The target was thioredoxin from an Akkermansiaceae bacterium.

Target sequence: MALKEVTESTFEAEVLNSPVPVMVDFWATWCGTCKMMMPAVEQVGAALAAEAKVVKVDAGQPAGQAIAVRYGVRSLPTFIVFKGGEAVTTITGMTTKDKLIAAIKAA

Starting nanobody (VHH), numbered sequentially along the chain: QVQLVESGGGLVQAGDSLRLSCAASGRTSLRGAMGWFRQAPGKERERVASIGWSESDTDYADSVKGRFTISRDNAKRTLYLQMNTLKPEDTAVYYCAAFDSSAFLYWGQGTQVTVSS

This is the structural model for those sequences.
């Protein structure tokens, strides 16, 4: 179950204007730990599909880098939970499916 | 570990040109997109221009389109910004940013550009 990739042109609609919480996975194709985590992140998206969205942003590309900089991302992977158009939780680095689920539900 | 060092800033008159450089040093390879960002006093840092590994993959803020050109030399590990037709509103500290191979985002210390009318 592949996550939707969000770009600078779709970020406002998909993330900031979402009626439910959105977790954004900031990643890059050359980031090994990002790719190791992707199956777990996809499982989070599937588990919470009725109440939240999980999307990804390729920070290795020009447009994705701009979004990452805007929200203070300093390393990959970084997970940011958005609610009501605001970034409310940030988790950096390798983490667990359970921690990501908890962060989304606490939003 | 990567160190990014910007150079080429200075005080110029409106209408002048400047060329900024950002040189990477250290053992770690850079990856992915590189970008120029700027911060004026009292304002948030904003994207000026970004470039992918391919030079054709560029993105510019609307305020600089047609005036600024980003480029990179991957062999020299250097990022450039050609700034033409400078305006007072271009006054800011200009920073470069890049990821290293460990997926850490590095910033330079910045170079001041001041454009007087």
């Amino acid at each position: 179950m592949a996550l939707k990739e969000v770009t600078e042109s779709t970020f406002e609609a998909e993330v900031l204007n979402s009626p439910v919480p959105v977790m954004v996975d900031f990643w890059a194709t050359w980031c090994g730990t990002c790719k190791m985590m992707m199956p777990a992140v996809e499982q989070v998206g599937a588990a919470l599909a009725a109440e939240a969205k999980v999307v990804k942003v390729d920070a290795g590309q020009p447009a994705g880098q701009a979004i990452a900089v805007r929200y203070g991302v300093r390393s990959l992977p970084t997970f940011i939970v958005f609610k009501g158009g605001e970034a409310v939780t940030t988790i950096t680095g390798m983490t667990t499916k359970d921690k990501l689920i908890a962060a989304i539900k606490a939003a | 570990q990567v160190q990014l060092v910007e150079s080429g800033g200075g005080l110029v008159q409106a209408g002048d040109s400047l060329r900024l450089s950002c040189a990477a040093s250290g053992r770690t390879s850079l990856r992915g997109a590189m970008g120029w960002f700027r911060q004026a006093p009292g304002k948030e840092r904003e994207r000026v221009a970004s470039i992918g590994w391919s030079e054709s993959d560029t993105d510019y803020a609307d305020s600089v389109k047609g005036r600024f050109t980003i480029s990179r030399d991957n062999a020299k590990r250097t990022l450039y910004l050609q700034m033409n037709t400078l305006k007072p509103e271009d006054t800011a500290v200009y920073y470069c940013a890049a990821f290293d191979s460990s997926a850490f985002l590095y910033w330079g210390q910045g170079t001041q550009v001041t454009v007087s009318s």

Nothing was measured: the structures and outcomes described here all came from a structure prediction model.

The first mutant carried F to L at position 99, in CDR3, and was a far poorer predicted binder than the starting design, which remained the baseline. F99 had packed against target W30, A59 and L76. With leucine, the model could not place the nanobody confidently. Leucine is hydrophobic but smaller and lacks a flat ring, so it probably could not fill the same space.

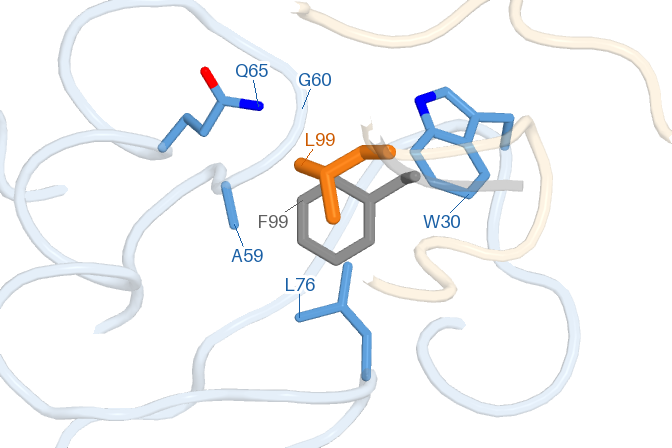
F to L at position 99, overlaid on the earlier pose near target W30, A59 and L76, with the old side chain gray, the new one orange and target residues blue. Only one of the repeated predictions is pictured each time, with dashes for its possible hydrogen bonds; a bond that most other predictions lack is treated as absent in the text.

Changing A to W at position 33, in CDR1, was predicted to be very harmful. A33 had nestled against target Q61, P62 and Q65, while its backbone hydrogen-bonded to Q65 and to the backbone of G60. W33 retained only the packing on P62. Contacts shifted elsewhere too: binder E44 gained a salt bridge with target R70, and binder R47 left target A66. The bulky ring seemed to have pushed the nanobody into a different fit.

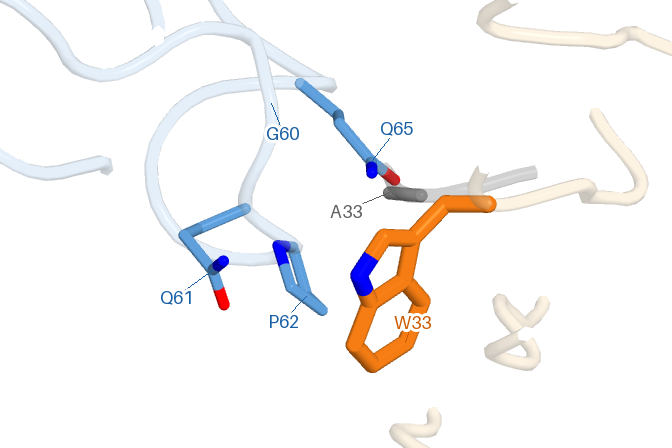
A to W at position 33, beside target G60, Q61, P62 and Q65.

With A to V at position 33 and A to G at position 103, predicted affinity decreased sharply. V33 packed against target G60, Q61, P62 and Q65 but lost the hydrogen bonds. In CDR3, G103 kept its backbone bond to target L76 but, lacking alanine's methyl group, gave up packing on W30, C31 and L76. Either loss could have mattered.

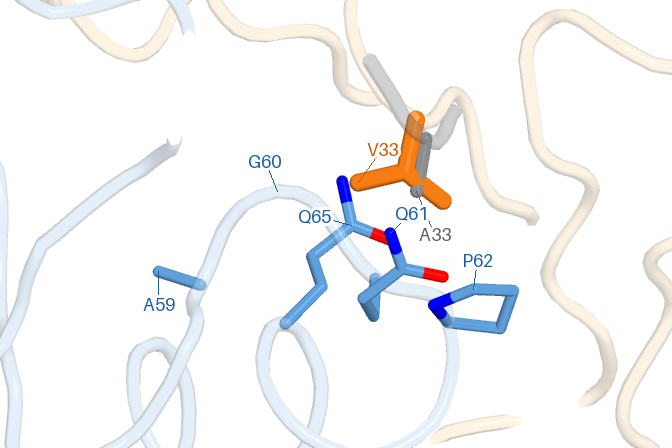
A to V at position 33, with target G60, Q61, P62 and Q65.

The replacement of A to Y at position 97, in CDR3, made the nanobody much less likely to bind, by the model. A97 had only grazed target Q65, and the mutant had no reliable binding geometry. A large ring may not have fitted there; light contact need not mean spare room.

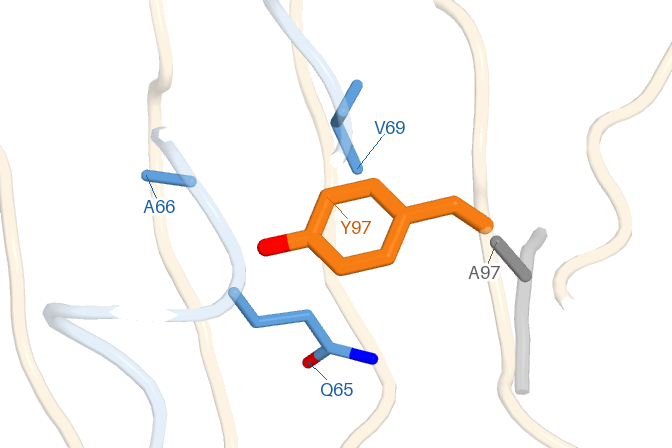
A to Y at position 97, near target Q65, A66 and V69.

A CDR1 mutant combining R to G at position 31 with A to R at position 33 was predicted to be strongly deleterious. R31 had rested against target W30, and A33 had held the stretch around target G60. No trustworthy complex emerged, so removing a long side chain at one site could not be separated from adding one at the other.

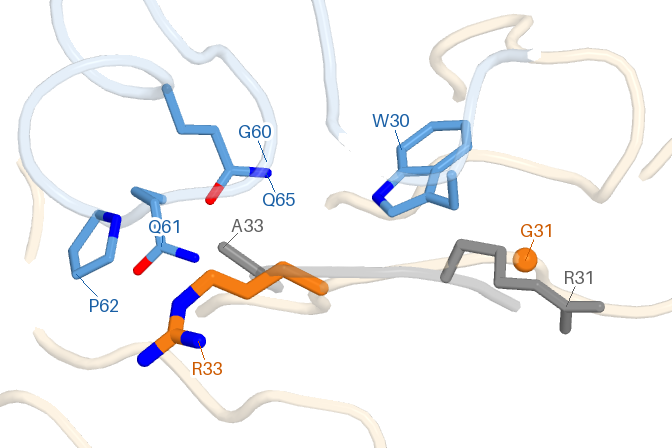
R to G at position 31 and A to R at position 33, with target W30, G60, P62 and Q65.

Pairing I to V at position 51 with F to R at position 104 gave a better predicted binder. Position 51, in CDR2, hardly touched target P62 before or after. In CDR3, F104 had packed on target S75, whereas R104 only brushed R74 and S75. The contacts did not explain the gain, although arginine may suit a partly exposed site better than phenylalanine. Neither replacement was tested alone, and both were carried into the new baseline.

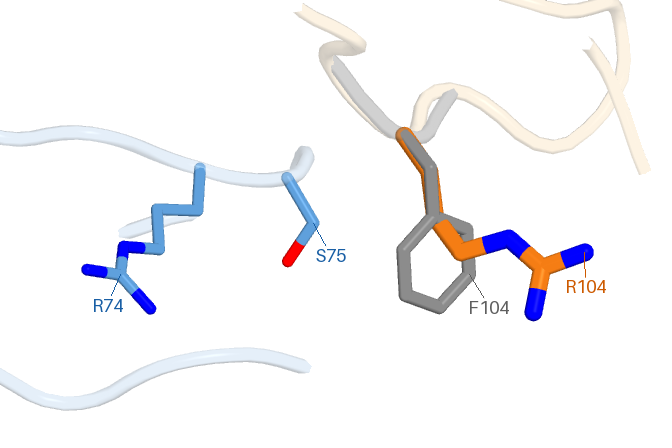
F to R at position 104, beside target R74 and S75.

After G to E at position 32, in CDR1, predicted affinity fell far below that of the new baseline. G32 had lain just within reach of target W30 and G60, and the model found no convincing placement for the mutant. Glycine may have been needed for its small size or for the backbone shapes it allows next to binder A33.

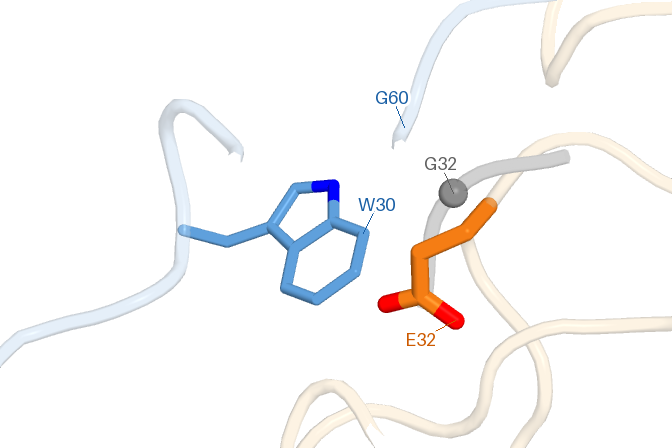
G to E at position 32, near target W30 and G60.

The mutant with A to V at position 33 and D to S at position 57 was a much poorer predicted binder. V33 again packed without the hydrogen bonds to target G60 and Q65. In CDR2, D57 had leaned on target P62, while the shorter serine only skimmed Q61 and P62. Both replacements thus loosened the hold on the same stretch of the target.

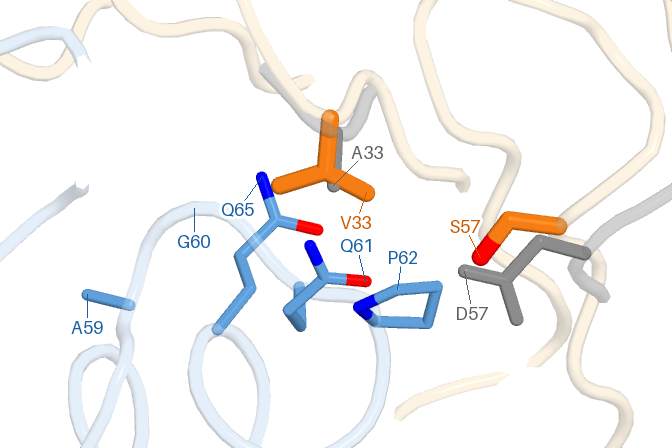
A to V at position 33 and D to S at position 57, with target G60, Q61, P62 and Q65.

Combining A to V at position 33 with D to A at position 100 was predicted to be highly harmful. V33 lost its hydrogen bonds as before. Position 100, in CDR3, stayed in marginal contact with target W30, but binder R31 and A103 both stopped packing on that ring. D100 may have helped arrange the loops around it, though this pair could not establish that.

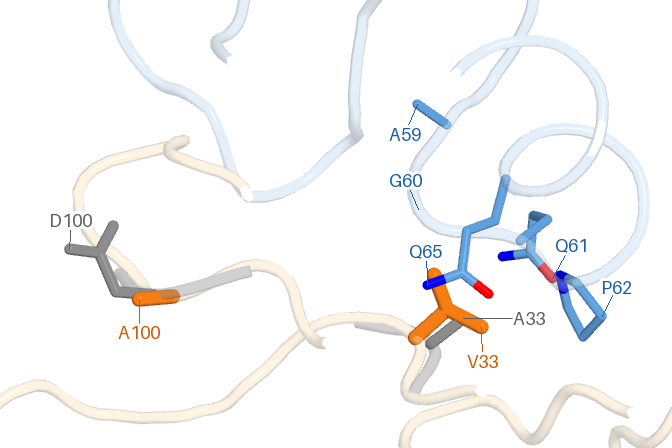
A to V at position 33 and D to A at position 100, with target G60, Q61, P62 and Q65.

S to P at position 50, together with D to L at position 59, left the nanobody far less likely to bind, by the model. Both sites lay in CDR2. L59 removed a negative charge near target E8 and packed on target P62 and A63. P50 still touched P62 but lost the hydrogen bond that serine made to target Q65 in this baseline, and binder A33 slipped off target Q61. Proline, which has no hydroxyl and constrains the backbone, was a plausible but unproven cause.

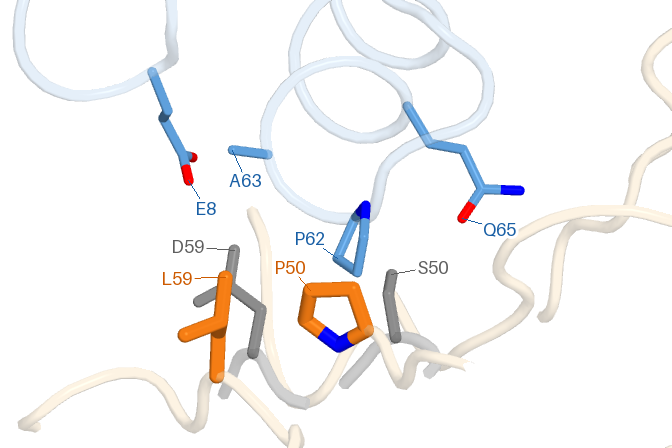
S to P at position 50 and D to L at position 59, near target E8, P62, A63 and Q65.

On its own, A to V at position 33 greatly decreased predicted affinity. The hydrogen bonds to target G60 and Q65 disappeared again, and new packing of binder F37 on Q65 did not compensate. Even this small, branched side chain apparently held the backbone away from its partners. It could have accounted for the earlier mutants containing V33, leaving the effects of their other replacements unresolved.

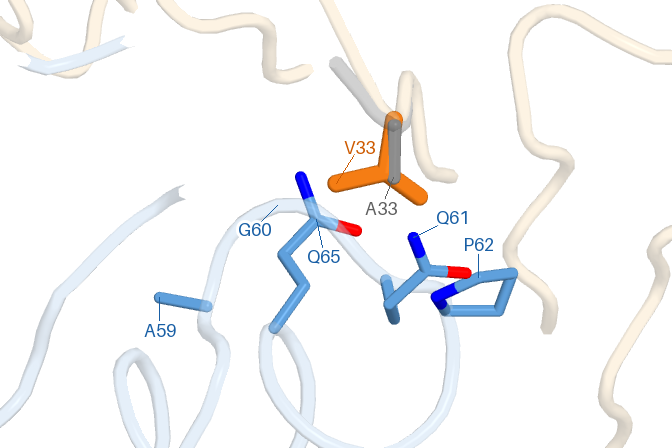
A to V at position 33, among target A59, G60, Q61, P62 and Q65.

R to F at position 31 and F to R at position 99 were together predicted to be severely deleterious. Both original residues had packed on target W30, with F99 also reaching target A59 and L76. The mutant could not be positioned with confidence. Burying a charge in that nonpolar patch was probably costly, but the share due to position 31 was unknown.

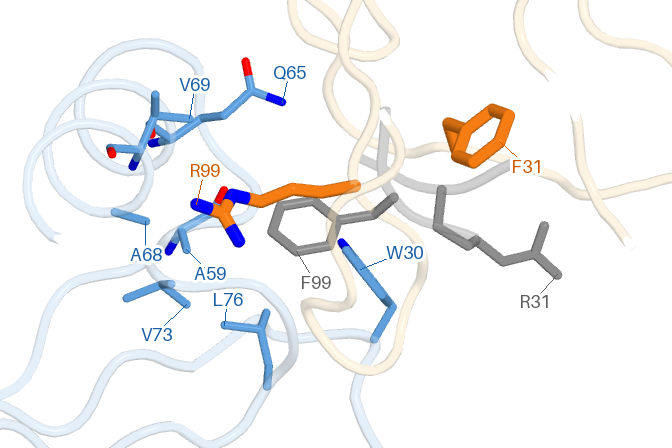
R to F at position 31 and F to R at position 99, overlaid on the earlier pose near target W30, A59 and L76.

A to H at position 33 with A to S at position 97 produced a far poorer predicted binder. H33 kept the packing on target P62 and the backbone bond to Q65, but lost the bond to G60 and the packing on Q61 and Q65. S97 made only glancing contact with target Q65 and V69. New contacts elsewhere, including binder F99 against target Q65, again suggested a fit displaced by bulk at position 33.

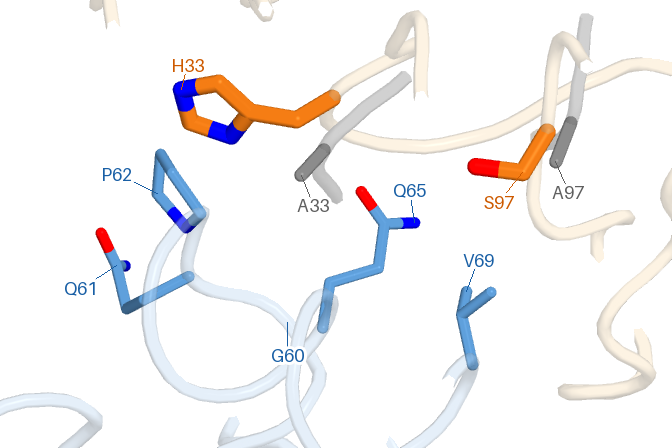
A to H at position 33 and A to S at position 97, with target G60, P62, Q65 and V69.

In CDR3, D to L at position 100 plus L to W at position 105 was predicted to do great harm. L105 had packed on target R74 and paired with it through a backbone hydrogen bond, while D100 scarcely reached target W30. The model gave no dependable complex. Tryptophan might have disturbed the backbone pairing, or losing aspartate might have altered the loop.

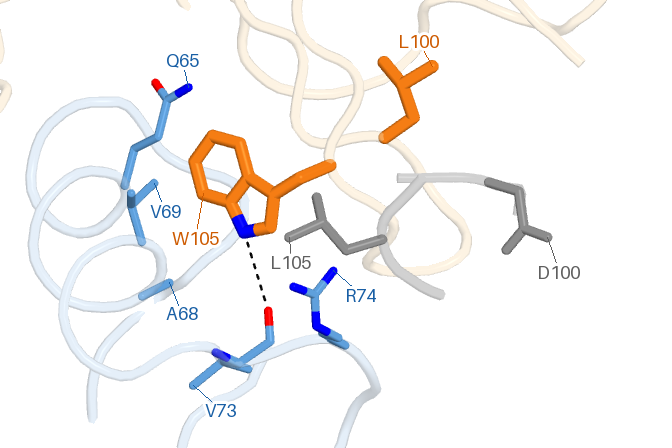
D to L at position 100 and L to W at position 105, with target V69, V73 and R74.

The mutant bearing M to V at position 34 and D to S at position 59 was less likely to bind, by the model. Position 34, in CDR1, barely met target Q65 in either form. S59 removed the like charge near target E8 and touched E8 and P62 only lightly. These contacts offered no clear reason for the decline. Residue 34 usually points into a nanobody's core, so valine may have changed the support beneath CDR1.

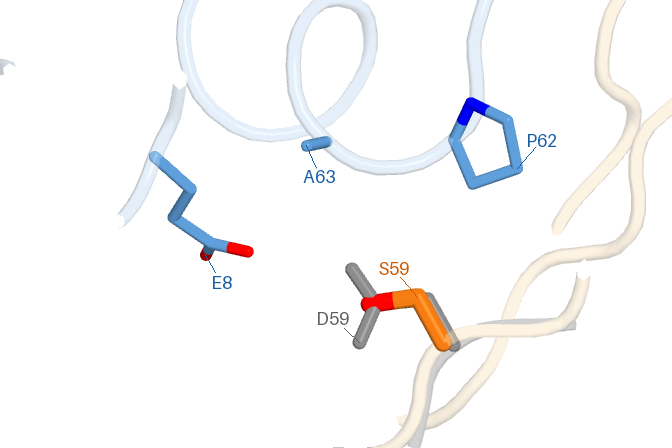
D to S at position 59, near target E8, P62 and A63.

With G to L at position 32 and D to L at position 100, predicted affinity dropped steeply. Both original residues had sat at the fringe of target W30, with G32 also near target G60, and the mutant's placement was uncertain. The result agreed with a need for glycine at position 32, without isolating it.

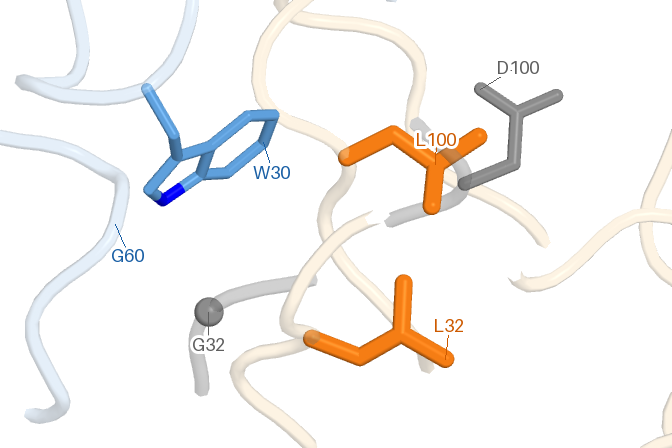
G to L at position 32 and D to L at position 100, overlaid on the earlier pose near target W30 and G60.

G to T at position 52, made alongside D to S at position 100, was predicted to be very deleterious. In CDR2, T52 packed on target P62, which glycine had only grazed, but binder A33 lost its packing on target Q65. S100 remained peripheral to target W30. Added bulk against P62 may have nudged CDR1 out of place, though the serine could also have contributed.

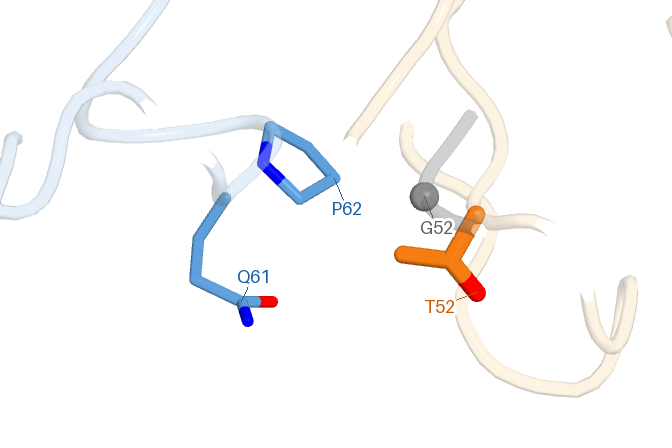
G to T at position 52, beside target Q61 and P62.

The single replacement D to A at position 59 was predicted to be beneficial. Aspartate had placed its negative charge close to target E8, whereas alanine was uncharged and only brushed target P62. No new packing appeared, so relief of repulsion was the likely reason. Leucine and serine had also removed the charge, but their accompanying replacements, or their own side chains, may have cancelled the benefit. This mutant became the baseline.

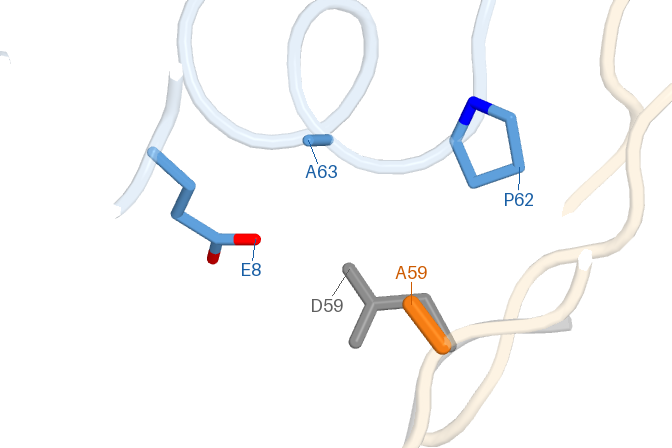
D to A at position 59, near target E8, P62 and A63.

S to A at position 50 combined with D to W at position 100 yielded a much poorer predicted binder. A50 packed on target P62 as serine had, and W100, despite its size, hardly touched target W30. Binder F99 gained contact with target A68, while binder A103 lost its packing on W30. This suggested a shift in CDR3, but did not prove which replacement was responsible.

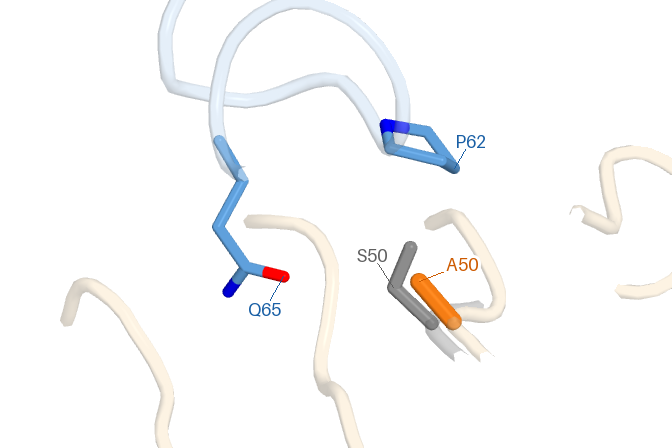
S to A at position 50, with target P62 and Q65.

The best design overall carried I to V at position 51, D to A at position 59 and F to R at position 104. It was a far better predicted binder than the start, and its interface was modelled with confidence.

Final sequence: QVQLVESGGGLVQAGDSLRLSCAASGRTSLRGAMGWFRQAPGKERERVASVGWSESDTAYADSVKGRFTISRDNAKRTLYLQMNTLKPEDTAVYYCAAFDSSARLYWGQGTQVTVSS

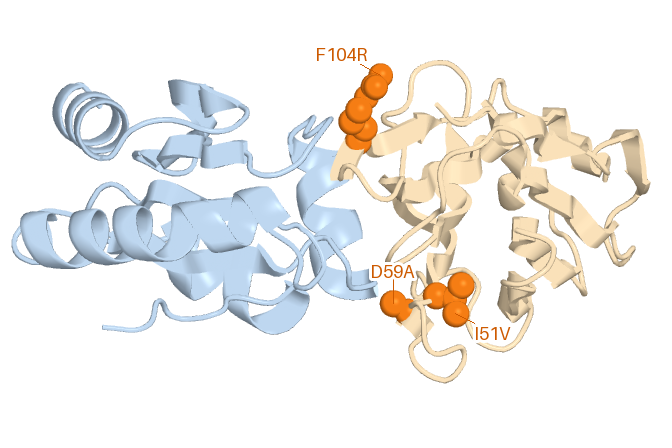
The whole final complex, with the target pale blue, the binder pale orange and the side chains that differ from the start as orange spheres.

Against this target, the predictions favored a close backbone fit supported by nonpolar packing. Binder position 33 did best with alanine, small enough to allow hydrogen bonds to target G60 and Q65, and position 99 with an aromatic ring against target W30, A59 and L76. Binder A103 and L105 added packing and backbone bonds to target L76 and R74, respectively, though neither was varied alone. Around them, binder R31 lay on target W30, and binder S50 and D57 on target P62. The untested framework supplied aromatic F37 and W107 against target V69, and R47 in a salt bridge with target E8.

The predictions also favored a small, uncharged residue at binder position 59 over an acid facing target E8, and V51 with R104 as a pair. They disfavored larger side chains at positions 32, 33 and 97 and loss of the ring at 99. Every mutant that replaced D100 fared badly, always with a second replacement, so keeping it was the cautious choice. In these models, extra contacts never made up for losing the backbone bond between binder A33 and target G60.